# Side-chain changes in a minibinder against TusB

The target is the sulfurtransferase complex subunit TusB from Gammaproteobacteria: MLHLVQSREGLAKCKAFVQSGDDVVFIGDGVICSEQFSDCRVFIQTDDAMRCGVPIGDESKYCDMAELVELVALHDQSVSWS

The starting design is an 89-residue minibinder: MSFEELIEYLPNVAPLKIDKPYDSPEEAKRFVEEAARKAKKVRPGIKFNIVEIEPSEDGEGLELLEIYFKLPEGEEEVLERIRRAIEAQ

Folding the sequences together gives this model.
């Protein structure tokens, strides 16, 4: 499953939903509260990170819009946490 | 911005408005998984969805807002059949 985290409130709810092997992408204003998950790949949307001035750590990957579309297509389901 | 932009980039994506509150993420997860199964029964080979969830107005629960399905152009009646299947629970 792919999780699109748009906010700090969304992150808090998302944590109870995320399972090992899921992907997590921080988008929108959610990039400000980005964090790592031990058993998940974590991505940060490039344009939103630049807009918000968020540096990306070594364990995170940038994900532009084209890559985000591809991530969505790879998963049968995605959840956006507003 | 990015979520709305993402939806604009996904071809043949049609929204299904749900507006259903949940008390827990586990309850929401079960609904989302069941909704996906019901959609596949109506349209075998349906790819996808993005489910939009936000906190409820009181901040304690969750509200399922929309499910976005990837449907071929001109298949709006399929979306209505999917809605009925999901709501028949």
């Amino acid at each position: 499953m792919l999780h699109l985290v748009q906010s700090r409130e969304g992150l808090a709810k998302c944590k109870a939903f995320v399972q090992s092997g899921d992907d997590v992408v921080f988008i929108g204003d959610g990039v400000i509260c980005s964090e790592q998950f031990s058993d998940c790949r974590v991505f940060i949307q490039t344009d939103d990170a630049m807009r918000c001035g968020v540096p990306i750590g070594d364990e995170s990957k940038y994900c532009d819009m084209a890559e985000l579309v591809e991530l969505v297509a790879l998963h049968d389901q995605s959840v956006s946490w507003s | 911005m990015s979520f709305e932009e993402l939806i604009e980039y996904l071809p043949n994506v049609a929204p299904l408005k749900i507006d259903k509150p949940y008390d827990s993420p586990e309850e929401a997860k079960r609904f989302v998984e069941e909704a996906a199964r019901k959609a596949k029964k109506v349209r075998p080979g349906i790819k996808f969805n993005i489910v939009e969830i936000e906190p409820s107005e009181d901040g304690e629960g969750l509200e399922l807002l929309e499910i976005y399905f990837k449907l071929p152009e001109g298949e709006e009646e399929v979306l209505e059949r999917i809605r009925r299947a999901i709501e028949a629970q």

The binder's third strand pairs with the target strand running through Ser78 and Ser80. Its first helix lies against target Met65, Leu68, Val69 and Val72, while its second reaches target Ala16 and Phe17. All structures and binding changes described here are computed predictions, with none observed experimentally.

## 1. p.Met1Asn + p.Gly61Asp + p.Leu62Ile

Binder Met1 grazes target Asp48 and Arg51. Loop residue Gly61 brushes target Lys13, against which strand residue Leu62 packs. Predicted binding is essentially unchanged, and the starting design stays. None of the replacements holds a steady contact, suggesting that these peripheral interactions contribute little.

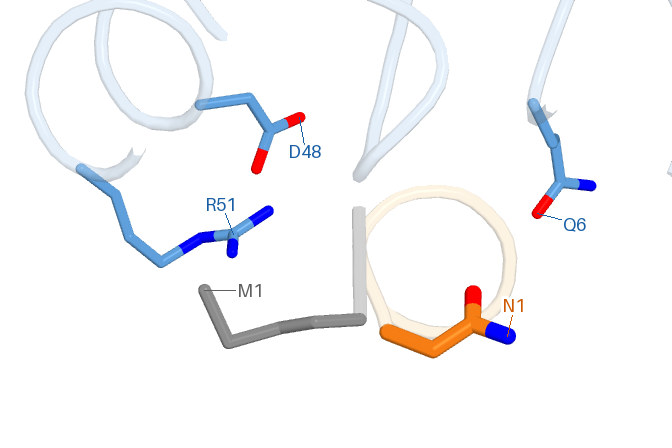
The site of p.Met1Asn with target Gln6, Asp48 and Arg51, showing the old side chain in gray, the new in orange and target residues in blue. Throughout, dashed lines are the polar contacts of just the one model drawn; the text goes by what most predictions agree on, which may be fewer bonds.

## 2. p.Leu6Ser + p.Leu10Tyr + p.Glu54Ile

Binder Leu6, in the first helix, packs against target Met65, Leu68, Val69 and Val72. Leu10, in the following loop, shares those valines, and Glu54 skims target Ser82. Predicted affinity falls, and the variant is dropped. No reliable binding geometry emerges. A small polar serine probably covers this hydrophobic patch poorly, though the other changes may contribute.

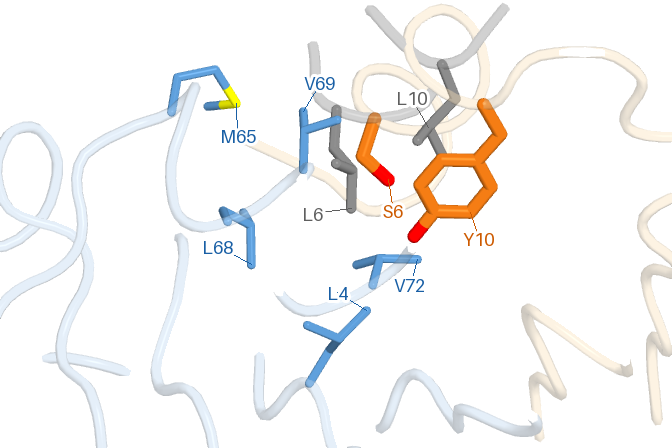
Changes p.Leu6Ser + p.Leu10Tyr with target Leu4, Met65, Leu68, Val69 and Val72.

## 3. p.Ser2Leu + p.Val51Thr + p.Ile53Gly

Binder Ser2 hydrogen-bonds to target Asp48. Val51 and Ile53 pair through their backbones with target Ser78, Ser80 and Ser82, and Ile53 also packs on target Val79 and Trp81. The variant is predicted to bind more weakly and is set aside. Its placement is uncertain. Leucine lacks serine's hydroxyl, while glycine removes a packing side chain and may loosen the strand.

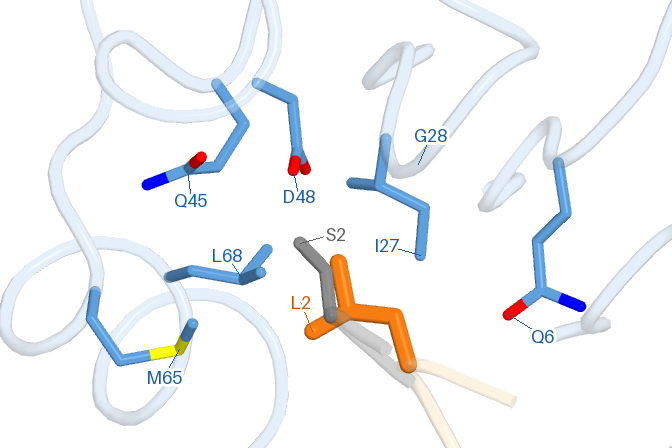
Change p.Ser2Leu with target Ile27, Gln45, Asp48 and Met65.

## 4. p.Pro25Val + p.Asn49Arg

Binder Pro25, in the second helix, rests on target Ala16 and Phe17. Asn49, in the third strand, makes backbone hydrogen bonds with target Asp76 and Ser78. Predicted affinity increases, making this the best design so far.

Val25 and Arg49 preserve those contacts, and the arginine adds a hydrogen bond to target Gln77. Elsewhere, binder Pro55 gains packing on target Glu9, and the Gly59 backbone bonds to target Lys13. Arginine's reach may help, but its effect cannot be separated from valine's.

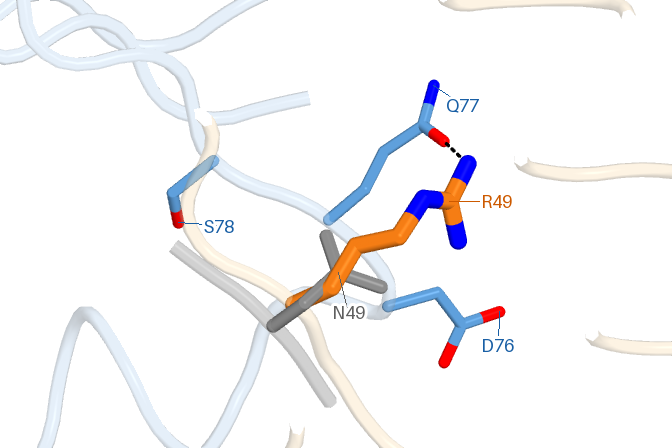
Change p.Asn49Arg with target Asp76, Gln77 and Ser78.

## 5. p.Val32Phe + p.Glu52Ser

Binder Val32, in the second helix, now has no steady target contact, and strand residue Glu52 lightly touches target Ser80 and Ser82. Predicted binding is reduced, so neither change is kept. Phe32 reaches target Gln77 and Ser52 grazes only Ser80, while binder Leu6 loses target Met65, Val69 and Val72. The bulky ring may shift the binder, costing hydrophobic packing elsewhere.

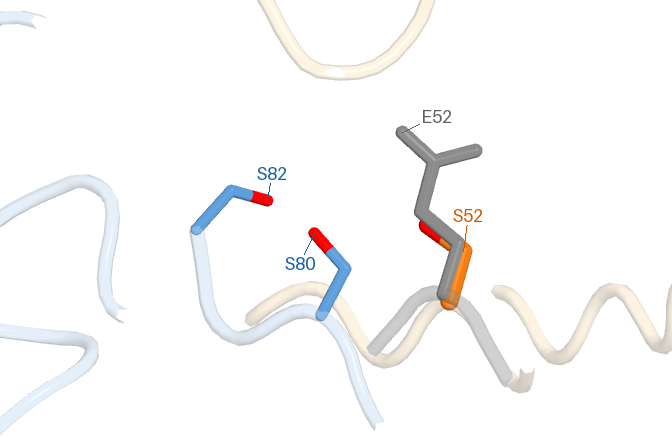
Change p.Glu52Ser with target Ser80 and Ser82.

## 6. p.Ser2Ile + p.Pro55Glu

Binder Ser2 bonds to target Asp48, and Pro55, in the third strand, packs on target Glu9. Predicted affinity decreases, and the pair is discarded.

Ile2 packs on target Ile27, Asp48 and Met65, and Glu55 forms a salt bridge with target Lys13. However, the Ser2 hydrogen bond disappears, along with bonds from the binder's Gly59 and Glu60 backbones to Lys13 and Val51 packing on target Val79. The new contacts apparently do not repay these losses.

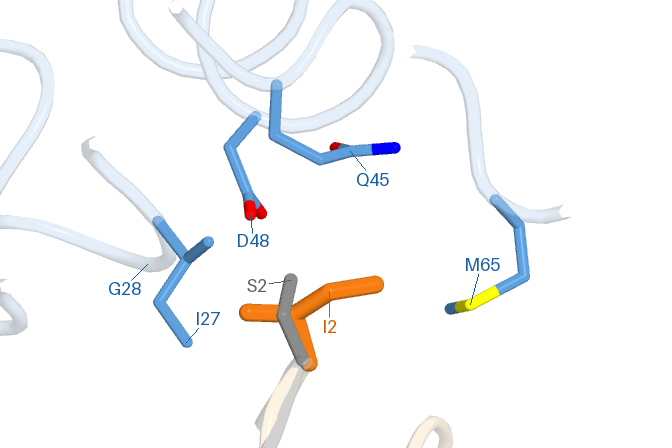
Change p.Ser2Ile with target Ile27, Gln45, Asp48 and Met65.

## 7. p.Ile50Ala + p.Glu54Phe

On the binder's pairing strand, Ile50 packs against target Val72 and Ser78, while Glu54 just reaches target Ser82. Predicted affinity falls sharply, and the variant is rejected. The complex cannot be modelled with confidence. Alanine may leave a gap beside the paired strands, although phenylalanine could also be responsible.

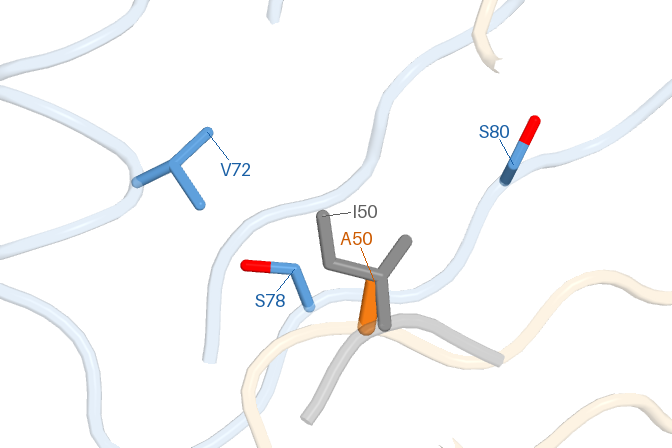
Change p.Ile50Ala with target Val72, Ser78 and Ser80.

## 8. p.Glu5Trp + p.Phe48Ile

Binder Glu5, in the first helix, lies against target Met65, and loop residue Phe48 covers target Val72 and Ala73. The pair is predicted to be beneficial, and both changes carry forward.

Trp5 only brushes Met65, while Ile48 packs on target Gln77. Binder Glu52 and Glu54 gain a hydrogen bond and packing, respectively, with target Ser82, though binder Leu10 and Val51 lose some packing. A resettling of the strand seems a likelier explanation than any direct contribution from tryptophan.

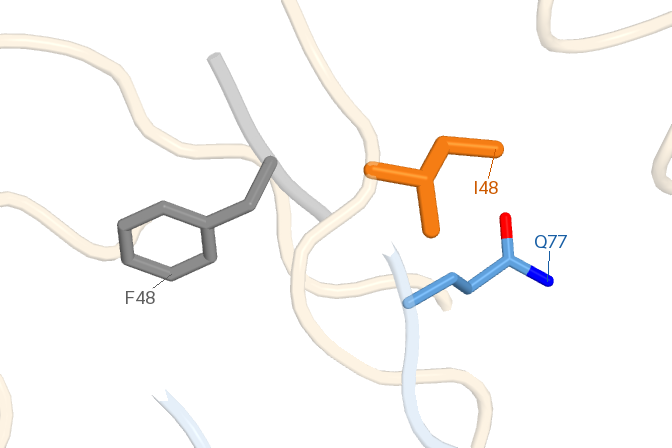
Change p.Phe48Ile with target Gln77, the old binder laid onto the new pose.

## 9. p.Arg49Leu + p.Ile50Pro + p.Glu52Ser

Along the binder's third strand, Arg49 pairs with the target Ser78 backbone, Ile50 skims the same residue, and Glu52 bonds to target Ser82. This variant is predicted to bind much more weakly and goes no further. No dependable pose is found. Proline lacks an amide hydrogen and restricts the backbone, so it plausibly distorts the pairing strand.

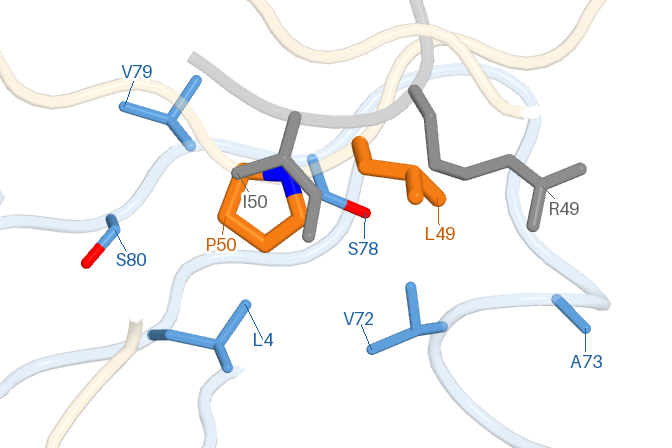
Changes p.Arg49Leu + p.Ile50Pro with target Val72, Ala73, Ser78, Val79 and Ser80.

## 10. p.Glu8Lys + p.Tyr22Phe + p.Ile50Leu

Binder Glu8 in the first helix and Tyr22 in the second strand make no lasting target contact, and Ile50 only grazes target Ser78. Predicted binding is improved, and this becomes the best design so far. Leu50 packs against Ser78, while Lys8 and Phe22 remain off the interface. Leucine's different branching may fit better, though indirect effects of the other changes remain possible.

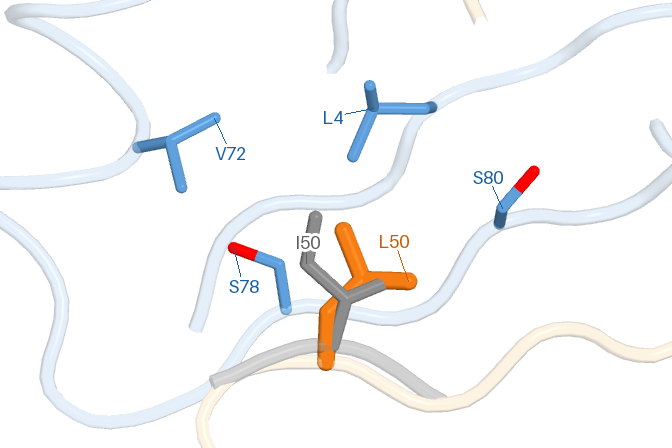
Change p.Ile50Leu with target Leu4, Val72, Ser78 and Ser80.

## 11. p.Leu50Phe + p.Glu60Gly

Binder Leu50 sits against target Ser78, and loop residue Glu60 brushes target Lys13. Predicted affinity decreases steeply, so Leu50 and Glu60 stay. Phe50 adds packing on target Val72 and Gly60 still brushes Lys13, but binder Phe3 loses target Gln6 and Ile27. The larger ring at position 50 may lever the first helix away.

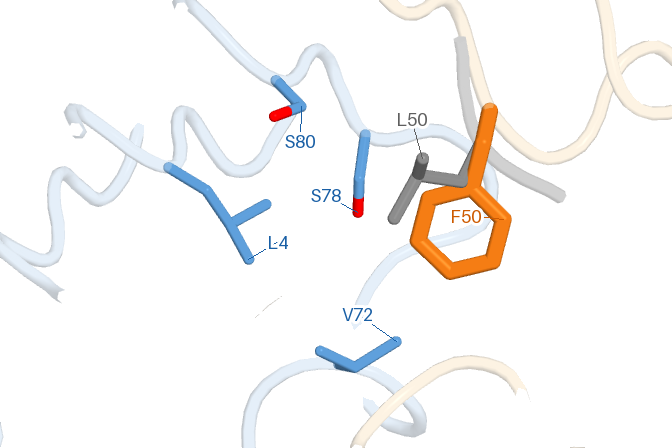
Change p.Leu50Phe with target Leu4, Val72, Ser78 and Ser80.

## 12. p.Leu6Glu + p.Ile53Ala

Binder Leu6 contacts target Leu68, Val69 and Val72. Ile53 packs on target Val79 and Trp81 while pairing with Ser80 and Ser82. The combination is predicted to be strongly deleterious and is abandoned. The binding mode is unresolved. Placing a charge against a hydrophobic patch and trimming the strand's packing side chain are both likely costs.

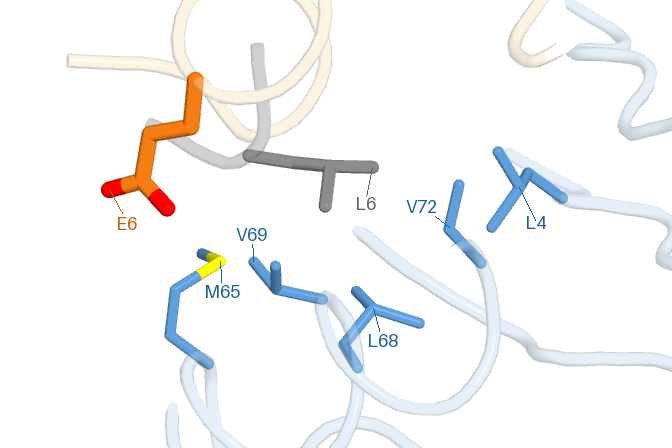
Change p.Leu6Glu with target Leu4, Met65, Leu68, Val69 and Val72.

## 13. p.Ser2Val + p.Arg49Leu + p.Pro55His

Binder Ser2 bonds to target Gln45 and Asp48. Arg49 bonds to the backbone of target Val72 and His75 besides pairing with Ser78, and Pro55 packs on target Glu9, Gly10 and Lys13. Predicted binding is reduced, and nothing is retained.

Val2 has no stable contact, and Leu49 keeps the pairing but otherwise only packs on Val72. His55 touches Glu9 and bonds to target Ser82, while binder Phe3 loses target Gln6 and Ile27. The hydrogen bonds lost at positions 2 and 49 probably outweigh the gains.

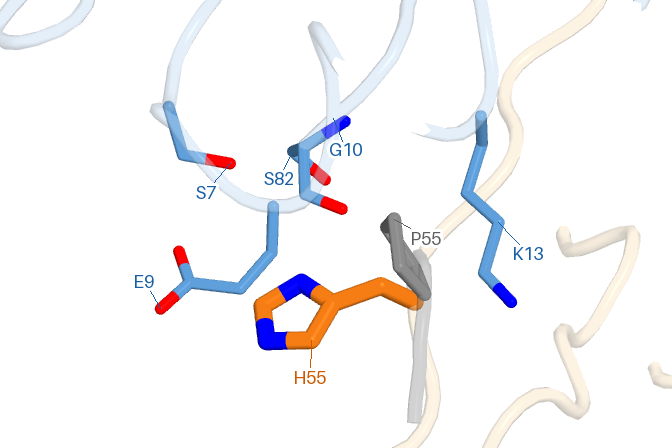
Change p.Pro55His with target Glu9, Gly10, Lys13 and Ser82.

## 14. p.Phe3His + p.Leu10Ile + p.Arg49Glu

Binder Phe3, in the first helix, packs on target Gln6, Ile27 and Ser80. Leu10 touches target Val72, and Arg49 bonds to the target backbone at Val72, His75 and Ser78. Predicted affinity falls substantially, and the variant is dropped.

His3 retains only Ser80, while Ile10 keeps Val72. Glu49 still pairs with Ser78 and packs on Val72, but cannot donate side-chain hydrogen bonds to backbone carbonyls. Binder Ser2 also loses target Asp48. Both the histidine and the charge reversal are plausible causes.

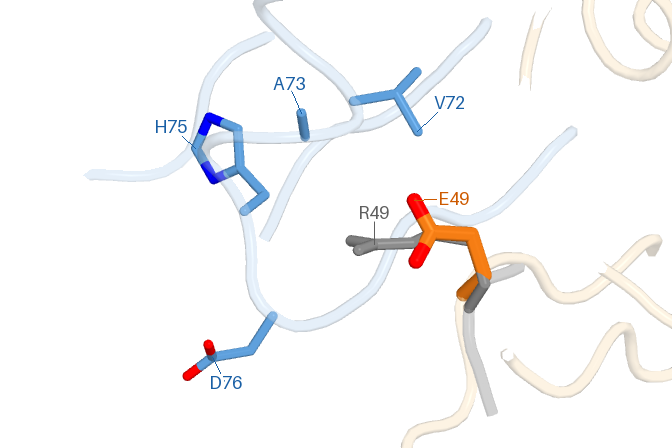
Change p.Arg49Glu with target Val72, Ala73, His75 and Asp76.

## 15. p.Leu50Ser + p.Glu60Asp

Binder Leu50 packs on target Ser78, and Glu60 lightly touches target Lys13. The variant is predicted to bind more weakly and is not kept. Ser50 hydrogen-bonds to Ser78, and Asp60 still grazes Lys13. Binder Met1 gains contacts, but Ser2 loses target Asp48 and Phe3 loses target Gln6 and Ile27. Leucine's bulk may help keep the first helix positioned.

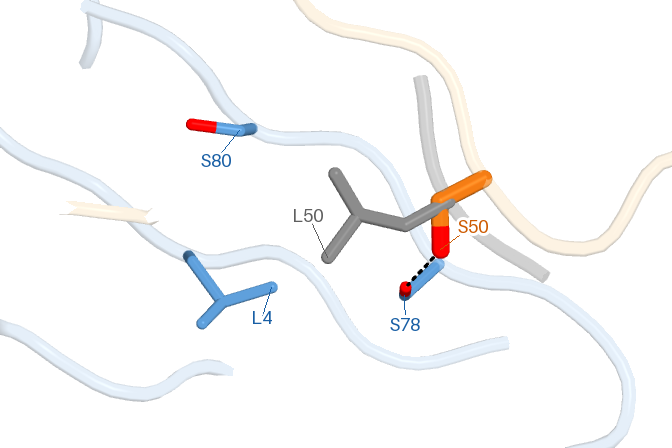
Change p.Leu50Ser with target Leu4, Ser78 and Ser80.

## 16. p.Trp5Glu + p.Gly45Arg + p.Leu64Val

Binder Trp5 now packs on target Met65, whereas loop residue Gly45 and strand residue Leu64 have no steady target contact. Predicted affinity rises, and all three changes are adopted.

The restored Glu5 also packs on Met65, so tryptophan appears dispensable. Arg45 and Val64 stay off the interface. Binder Val25 gains target Lys13 and Ala16 but loses Trp81, and binder Glu52 loses packing on target Ser80. These contacts do not clearly explain the improvement.

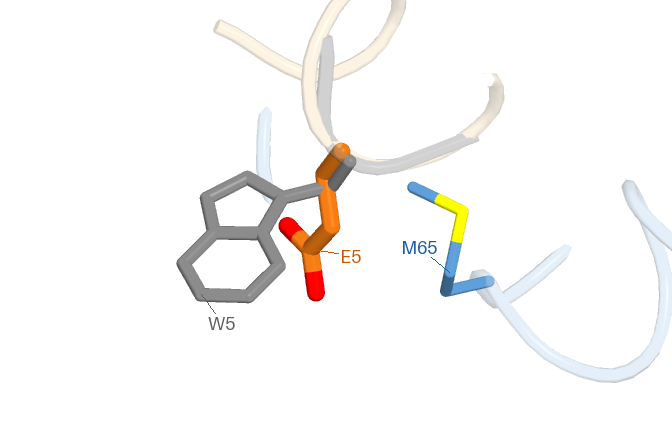
Change p.Trp5Glu with target Met65.

## The resulting design

Variant 16 is the best overall, with a confidently modelled interface and much tighter predicted binding than the start: MSFEELIKYLPNVAPLKIDKPFDSVEEAKRFVEEAARKAKKVRPRIKIRLVEIEPSEDGEGLEVLEIYFKLPEGEEEVLERIRRAIEAQ

It carries p.Glu8Lys + p.Tyr22Phe + p.Pro25Val + p.Gly45Arg + p.Phe48Ile + p.Asn49Arg + p.Ile50Leu + p.Leu64Val.

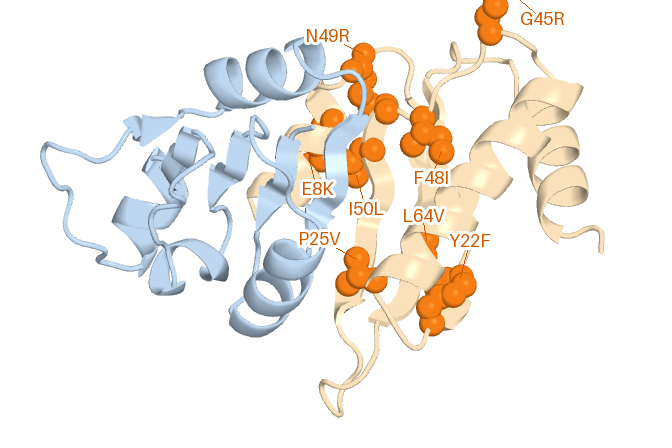
The final complex, with the target pale blue, the binder pale orange and side chains that differ from the start as orange spheres.

## What TusB wants from a binder

No change is tested alone, so individual preferences are inferences. The predictions favor an intact strand whose positions 49, 51 and 53 pair with target Ser78, Ser80 and Ser82. That strand appears to need a long hydrogen-bond donor such as arginine at 49, a medium aliphatic side chain such as leucine at 50, and isoleucine's bulk at 53 against target Val79 and Trp81.

In the binder's first helix, the predictions favor Ser2 bonding to target Gln45 and Asp48, Phe3 against target Gln6 and Ile27, and Leu6 on the hydrophobic patch from target Met65 to Val72. Binder Val25, Ile48 and Pro55 supply packing around the edges.

The predictions argue against hydrophobic residues at binder position 2, histidine at 3, polar residues at 6, leucine or glutamate at 49, small, aromatic or proline residues at 50, and truncation at 53. They also discourage gaining a local contact at the cost of unseating the first helix.